# Reading a nanobody interface on a Kurthia lipoprotein

The target is a putative lipoprotein from Kurthia, possibly just one domain of it. The site spans neighbouring strands and two loops, one uneven and partly hydrophobic, the other rich in polar and acidic residues.

Target sequence: MKKIIAFILFSQLFLLTACENTTIFSGESKDWKNKYVSSDNDQSGDFDLVIMYIGKEPAPAKINYEYSLANKFNRKAENLELKDNKVQFEKVACDDCGITEDSTIPFGIQYNNKSEIIELEPK

Starting nanobody: QVQLVESGGGLVQAGGSLRLSCAASGSISSIGPTGWYRQAPGKQRELVAVILTSGSTLYADSVEGRSTISSDNAKNTVYLQLSSLKPEDTAVYYCNAQIVPVDSGGRIYDYWGQGTQVTVSS

Residues are numbered sequentially along each chain, without an antibody numbering scheme. Every structure and binding effect here is a computed prediction and may be mistaken. Mutations are always in the nanobody, and each variant is built on and compared with the baseline, the best design so far.

## CDR2 and CDR3

Problem: What happens with S54K/I108Y, in CDR2 and CDR3 respectively?

Solution: The variant comes out far behind in the prediction, with no reliable binding pose. Originally, S54 hydrogen-bonds to target E66, while I108 rests against target L69 and A70 and bonds through its backbone to target T100. Lysine might seem a natural partner for glutamate, but its length may not suit a spot filled by serine. Either mutation could be responsible.

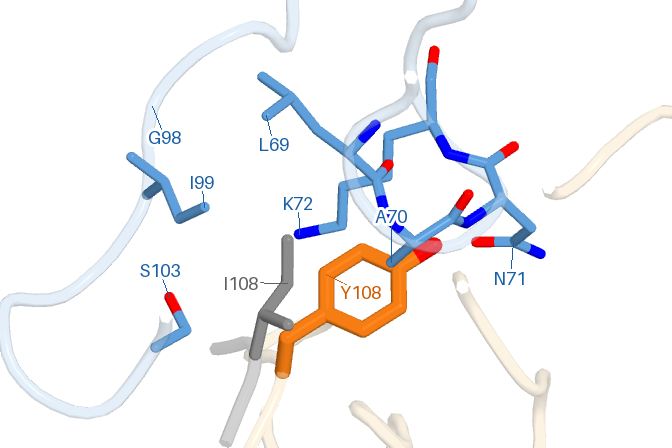
I108Y laid onto the baseline pose near target L69, A70 and I99, with the old side chain gray, the new one orange and target residues blue. These views use one predicted model apiece and draw its polar contacts as dashes; the text goes by what most predictions agree on, which may be fewer bonds.

Problem: How does V50F/Q98I, pairing CDR2 with the base of CDR3, fare?

Solution: It is predicted to be severely damaging, and no convincing complex forms. In the baseline, V50 touches target P106, and Q98 hydrogen-bonds to the backbone of target A70 and T104. Isoleucine's side chain cannot make those bonds, and phenylalanine may crowd the proline, though the two effects cannot be separated.

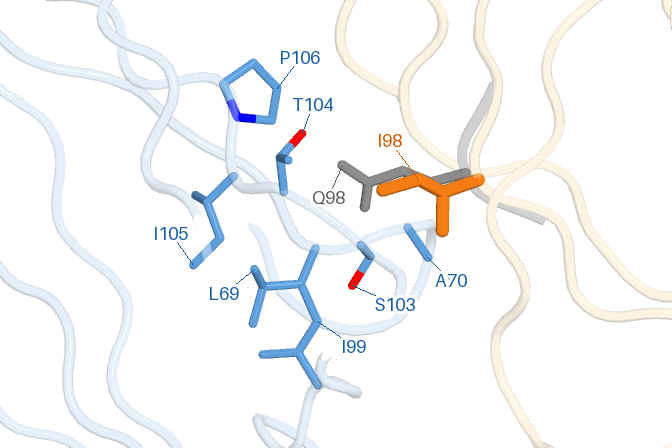
Q98I laid onto the baseline pose near target A70, T104 and P106.

## CDR1, CDR2 and the loop around target N71

Problem: What does T53G do in CDR2?

Solution: Computed binding goes down. Threonine lies against target A70 and N71 and hydrogen-bonds to target N74. Glycine offers only a backbone bond to target S68, suggesting that this loop needs a side chain to fill the space beside it.

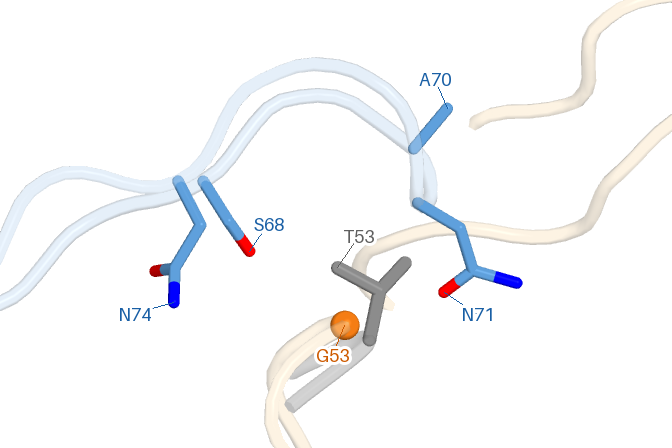
T53G beside target S68, A70, N71 and N74.

Problem: And T53 changed another way, together with CDR1, in G32A/T53I?

Solution: This is a better predicted binder and becomes the baseline. I53 gives up the hydrogen bond to target N74, but bonds through its backbone to target S68 and nestles among S68, N71, F73 and N74. Binder Q98 also gains contact with target A70. Position 32 only grazes the target before and after, so the larger hydrophobic side chain at 53 is the likelier cause, although it is not tested alone.

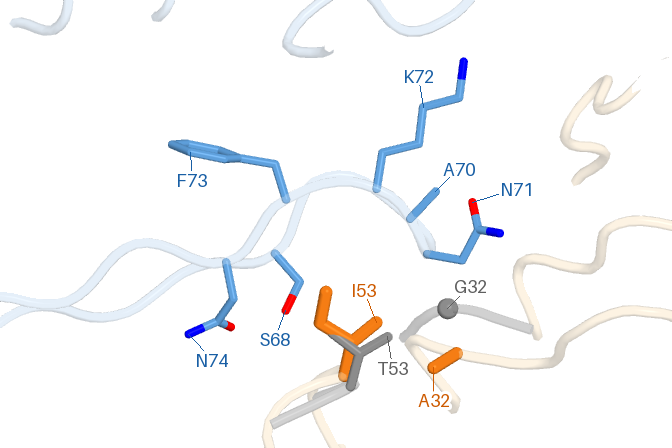
G32A/T53I with target S68, N71, F73 and N74.

Problem: What follows from P33Y in CDR1?

Solution: Predicted binding weakens sharply, leaving no trustworthy pose. P33 fits against target S68, A70 and P106, bridging two segments of the site. Tyrosine is probably too large there, and it also removes proline's restraint on the backbone.

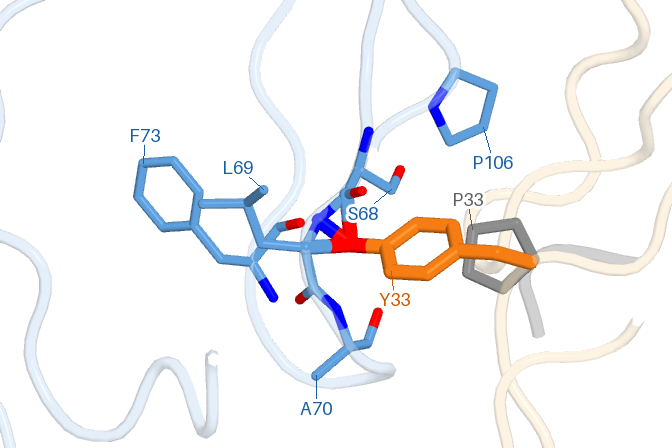
P33Y near target S68, A70 and P106.

Problem: How does CDR3 respond to G106Q/R107Y?

Solution: The variant comes out behind in the prediction. Q106 hydrogen-bonds to target K72, which glycine only brushes. Y107, however, makes no lasting contact, whereas arginine touches target T100 and forms a salt bridge with D102. Binder S30 also loses its bond to target N71. The new bond apparently fails to offset the other changes.

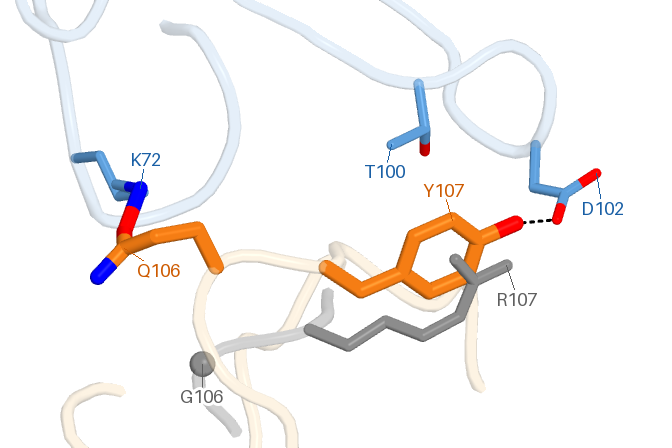
G106Q/R107Y near target K72, T100 and D102.

Problem: What about A32I/P33A, at adjacent CDR1 positions?

Solution: The result is a much poorer predicted binder with no dependable pose. A bulky branched residue replaces A32, which only skims target A70 and N71, and alanine replaces the ring that meets target S68, A70 and P106. With P33Y, this hints that proline's particular shape matters, but I32 may share the blame.

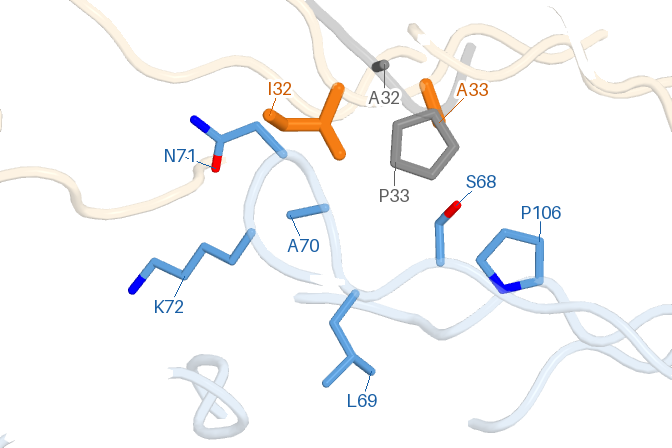
A32I/P33A laid onto the baseline pose near target S68, A70, N71 and P106.

## The strand face and the CDR3 loop

Problem: What is the effect of L58P, at the end of CDR2?

Solution: Computed binding drops steeply, and the nanobody has no clear placement. L58 covers target G108 and I117. Proline has less reach and lacks a backbone NH, so it may both uncover this patch and distort the binder's strand.

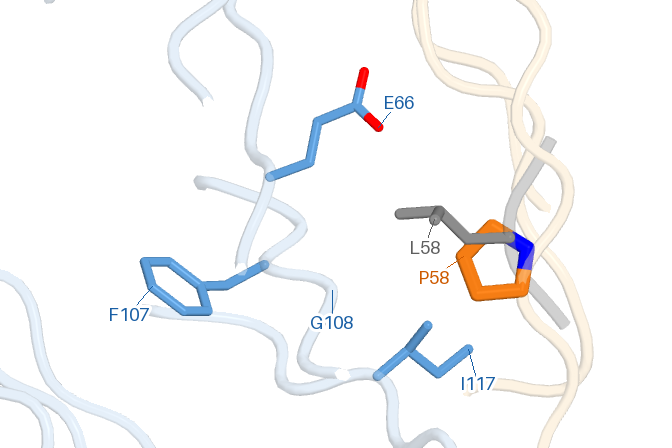
L58P opposite target G108 and I117.

Problem: How does G106A/I108Y play out in CDR3?

Solution: It is predicted to be tolerated, with little change, and the baseline stays. A106 makes no stable contact. Y108 keeps isoleucine's contact with target A70, trades K72 for I99 and S103, and hydrogen-bonds to S103. Elsewhere, binder P33 gains a contact while S30 and L52 each lose one. Since tyrosine fits here, S54K becomes the stronger suspect in S54K/I108Y, although the baseline has changed.

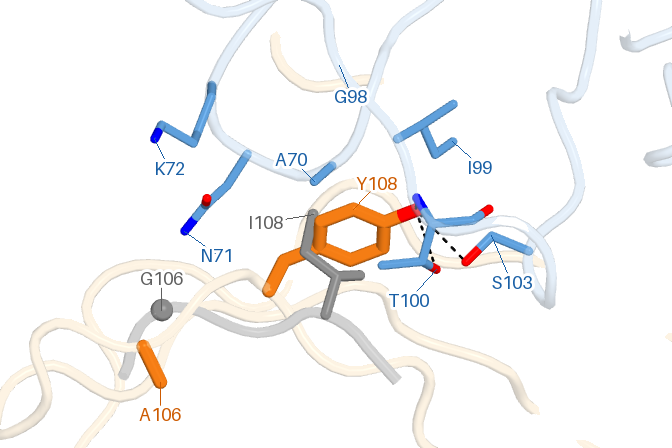
G106A/I108Y near target A70, K72, I99 and S103.

Problem: Where does L52Y, in CDR2, leave the design?

Solution: It is predicted to weaken binding. Leucine lies across target E66, Y67, S68 and P106. Tyrosine keeps its packing with E66 and Y67 and hydrogen-bonds to the backbone of target P106 and G108, while binder L58 reaches target Q110. A snug nonpolar fit seems to be worth more here than added hydrogen bonds.

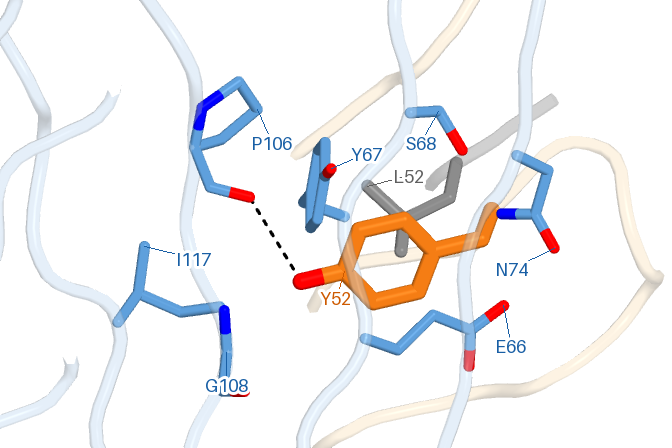
L52Y among target E66, Y67, S68, P106 and G108.

Problem: What comes of S54P/I108L, in CDR2 and CDR3?

Solution: The variant falls far behind in the prediction and finds no credible pose. Proline removes the hydroxyl that bonds to target E66 and constrains the CDR2 turn. Leucine is a mild replacement for the isoleucine beside target A70 and K72. Position 54 is therefore the more plausible culprit, though it is never mutated alone.

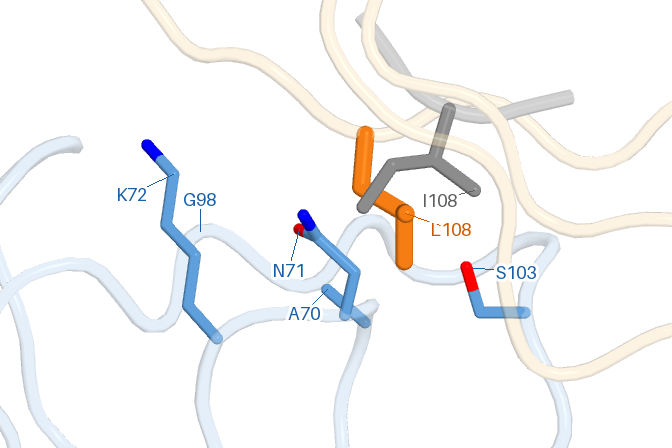
I108L near target A70, N71 and K72.

Problem: What does Q98K do at the base of CDR3?

Solution: It is predicted to strengthen binding greatly and becomes the baseline. Glutamine touches target A70 and bonds to the backbone of T104. Lysine lies along target A70, T104 and P106, hydrogen-bonds to T104, and makes a backbone-to-backbone bond with N71. Binder P33 and V100 also engage target N71, which S30 releases, and binder D110 bonds to target S103. Lysine probably suits this spot because its long chain can pack while its positive tip complements an acidic neighbourhood.

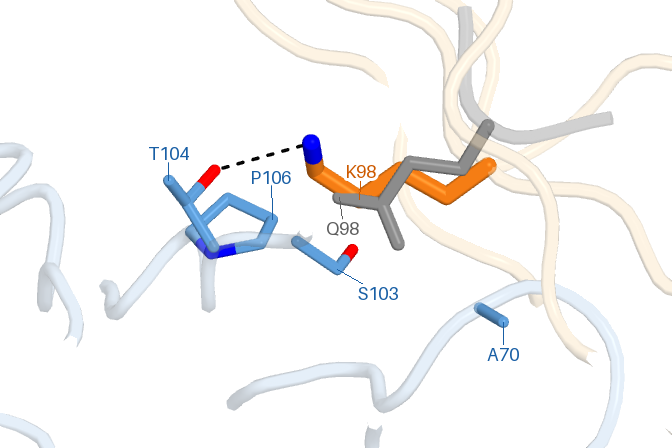
Q98K among target A70, S103, T104 and P106.

Problem: Further along CDR3, how does R107S/I108V compare?

Solution: Computed binding is essentially unchanged, so neither mutation is kept. S107 loses the salt bridge to target D102. V108 retains target A70 and exchanges K72 and I99 for T100. The bridge thus looks dispensable, and its loss alone may not explain the setback with G106Q/R107Y.

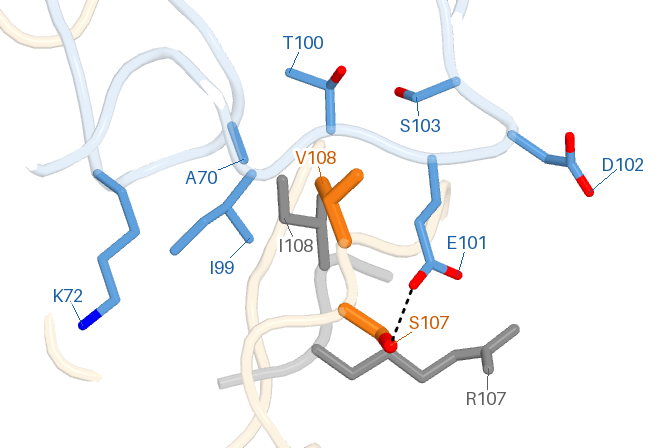
R107S/I108V near target A70, T100 and D102.

## The strand face and its bordering loops

Problem: What results from A32G/L58W, in CDR1 and CDR2?

Solution: The pair is predicted to be advantageous and is carried forward as the baseline. W58 keeps leucine's contacts with target G108 and I117 and spreads over I109, Q110 and S115. A broad ring plausibly suits the open surface over a glycine. The restored G32 stays marginal, but CDR1 contacts shift: S30 bonds to the backbone of target A70, and P33 swaps target A70 and N71 for L69 and P106. Binder L52 loses target P106. Tryptophan is the likely contributor, though the reversion may help.

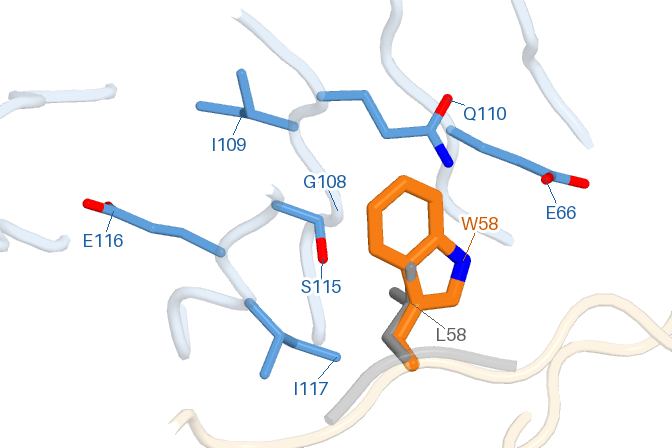
L58W over target G108, I109, Q110, S115 and I117.

Problem: How does the design take L52I/I99P, in CDR2 and CDR3?

Solution: It becomes a far poorer predicted binder, without a reliable pose. L52 leans on target E66 and Y67, and isoleucine's branching could alter that fit. Binder I99 hardly meets target A70, but proline there could bend the backbone next to K98. Neither explanation is isolated.

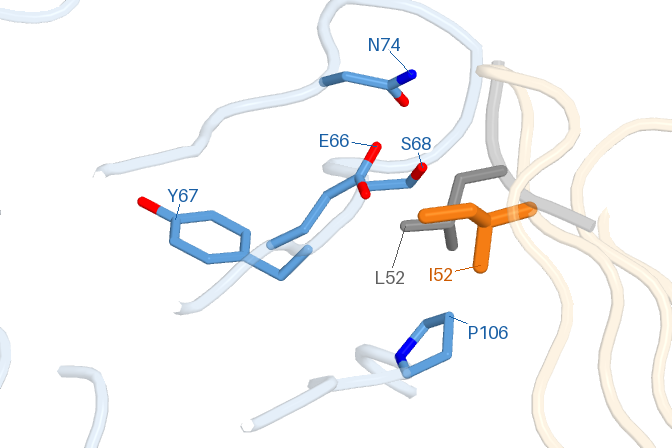
L52I near target E66, Y67 and P106.

Problem: What happens to CDR2 with V50W/S56H?

Solution: Computed binding goes down markedly. Yet W50 still meets target P106 and I117, and H56 keeps serine's hydrogen bond to target E66 while also resting against it. Only the packing of binder Y37 against target E119 disappears. The contacts do not explain so large a drop, although crowding is possible.

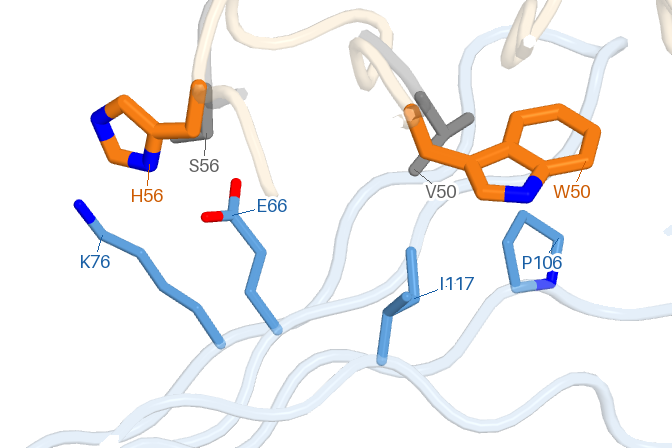
V50W/S56H near target E66, P106 and I117.

Problem: What does D110S change in CDR3?

Solution: The mutation is predicted to be about neutral and is not adopted. Serine keeps the backbone pairing with target D102 and the contact with S103, but loses the hydrogen bond to the backbone of T104. The main chain appears to do much of the work here.

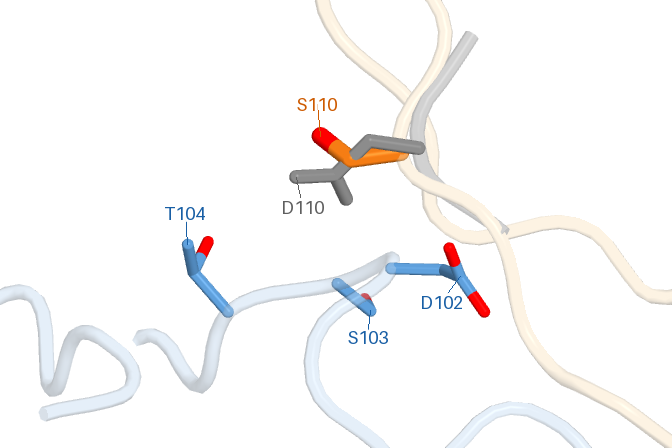
D110S beside target D102, S103 and T104.

## What this target wants

The best design carries T53I/L58W/Q98K and comes out far ahead of the start in the prediction. Its interface is confidently modelled, and in that model binder K98 also forms a salt bridge with target E119.

Final nanobody: QVQLVESGGGLVQAGGSLRLSCAASGSISSIGPTGWYRQAPGKQRELVAVILISGSTWYADSVEGRSTISSDNAKNTVYLQLSSLKPEDTAVYYCNAKIVPVDSGGRIYDYWGQGTQVTVSS

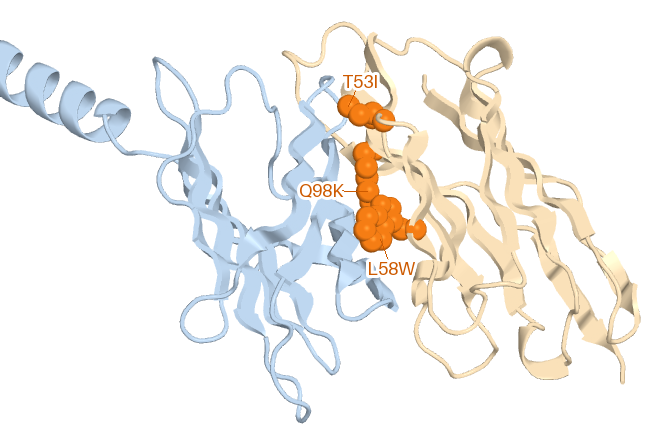
The final complex, with the target pale blue, the binder pale orange and side chains that differ from the start as orange spheres.

The predictions favor a long, positive side chain at binder position 98, near target T104, P106 and E119, the only gain traced to a single mutation. On evidence from paired mutations, they also favor a branched hydrophobe at 53 beside target F73 and a broad aromatic at 58 over target G108 and I117.

Around these, they favor keeping binder P33, V50 and L52 as compact nonpolar contacts, S54 and S56 as small hydrogen-bond partners for target E66, and framework Y37 against target E119. Binder positions 106 to 108 and 110 accept some substitutions without predicted gain. Avoid glycine at 53, tyrosine at 33 or 52, and proline at 58, and be wary of aromatics at 50 and proline at 54 or 99. On this surface, an extra hydrogen bond is no guarantee of better computed binding.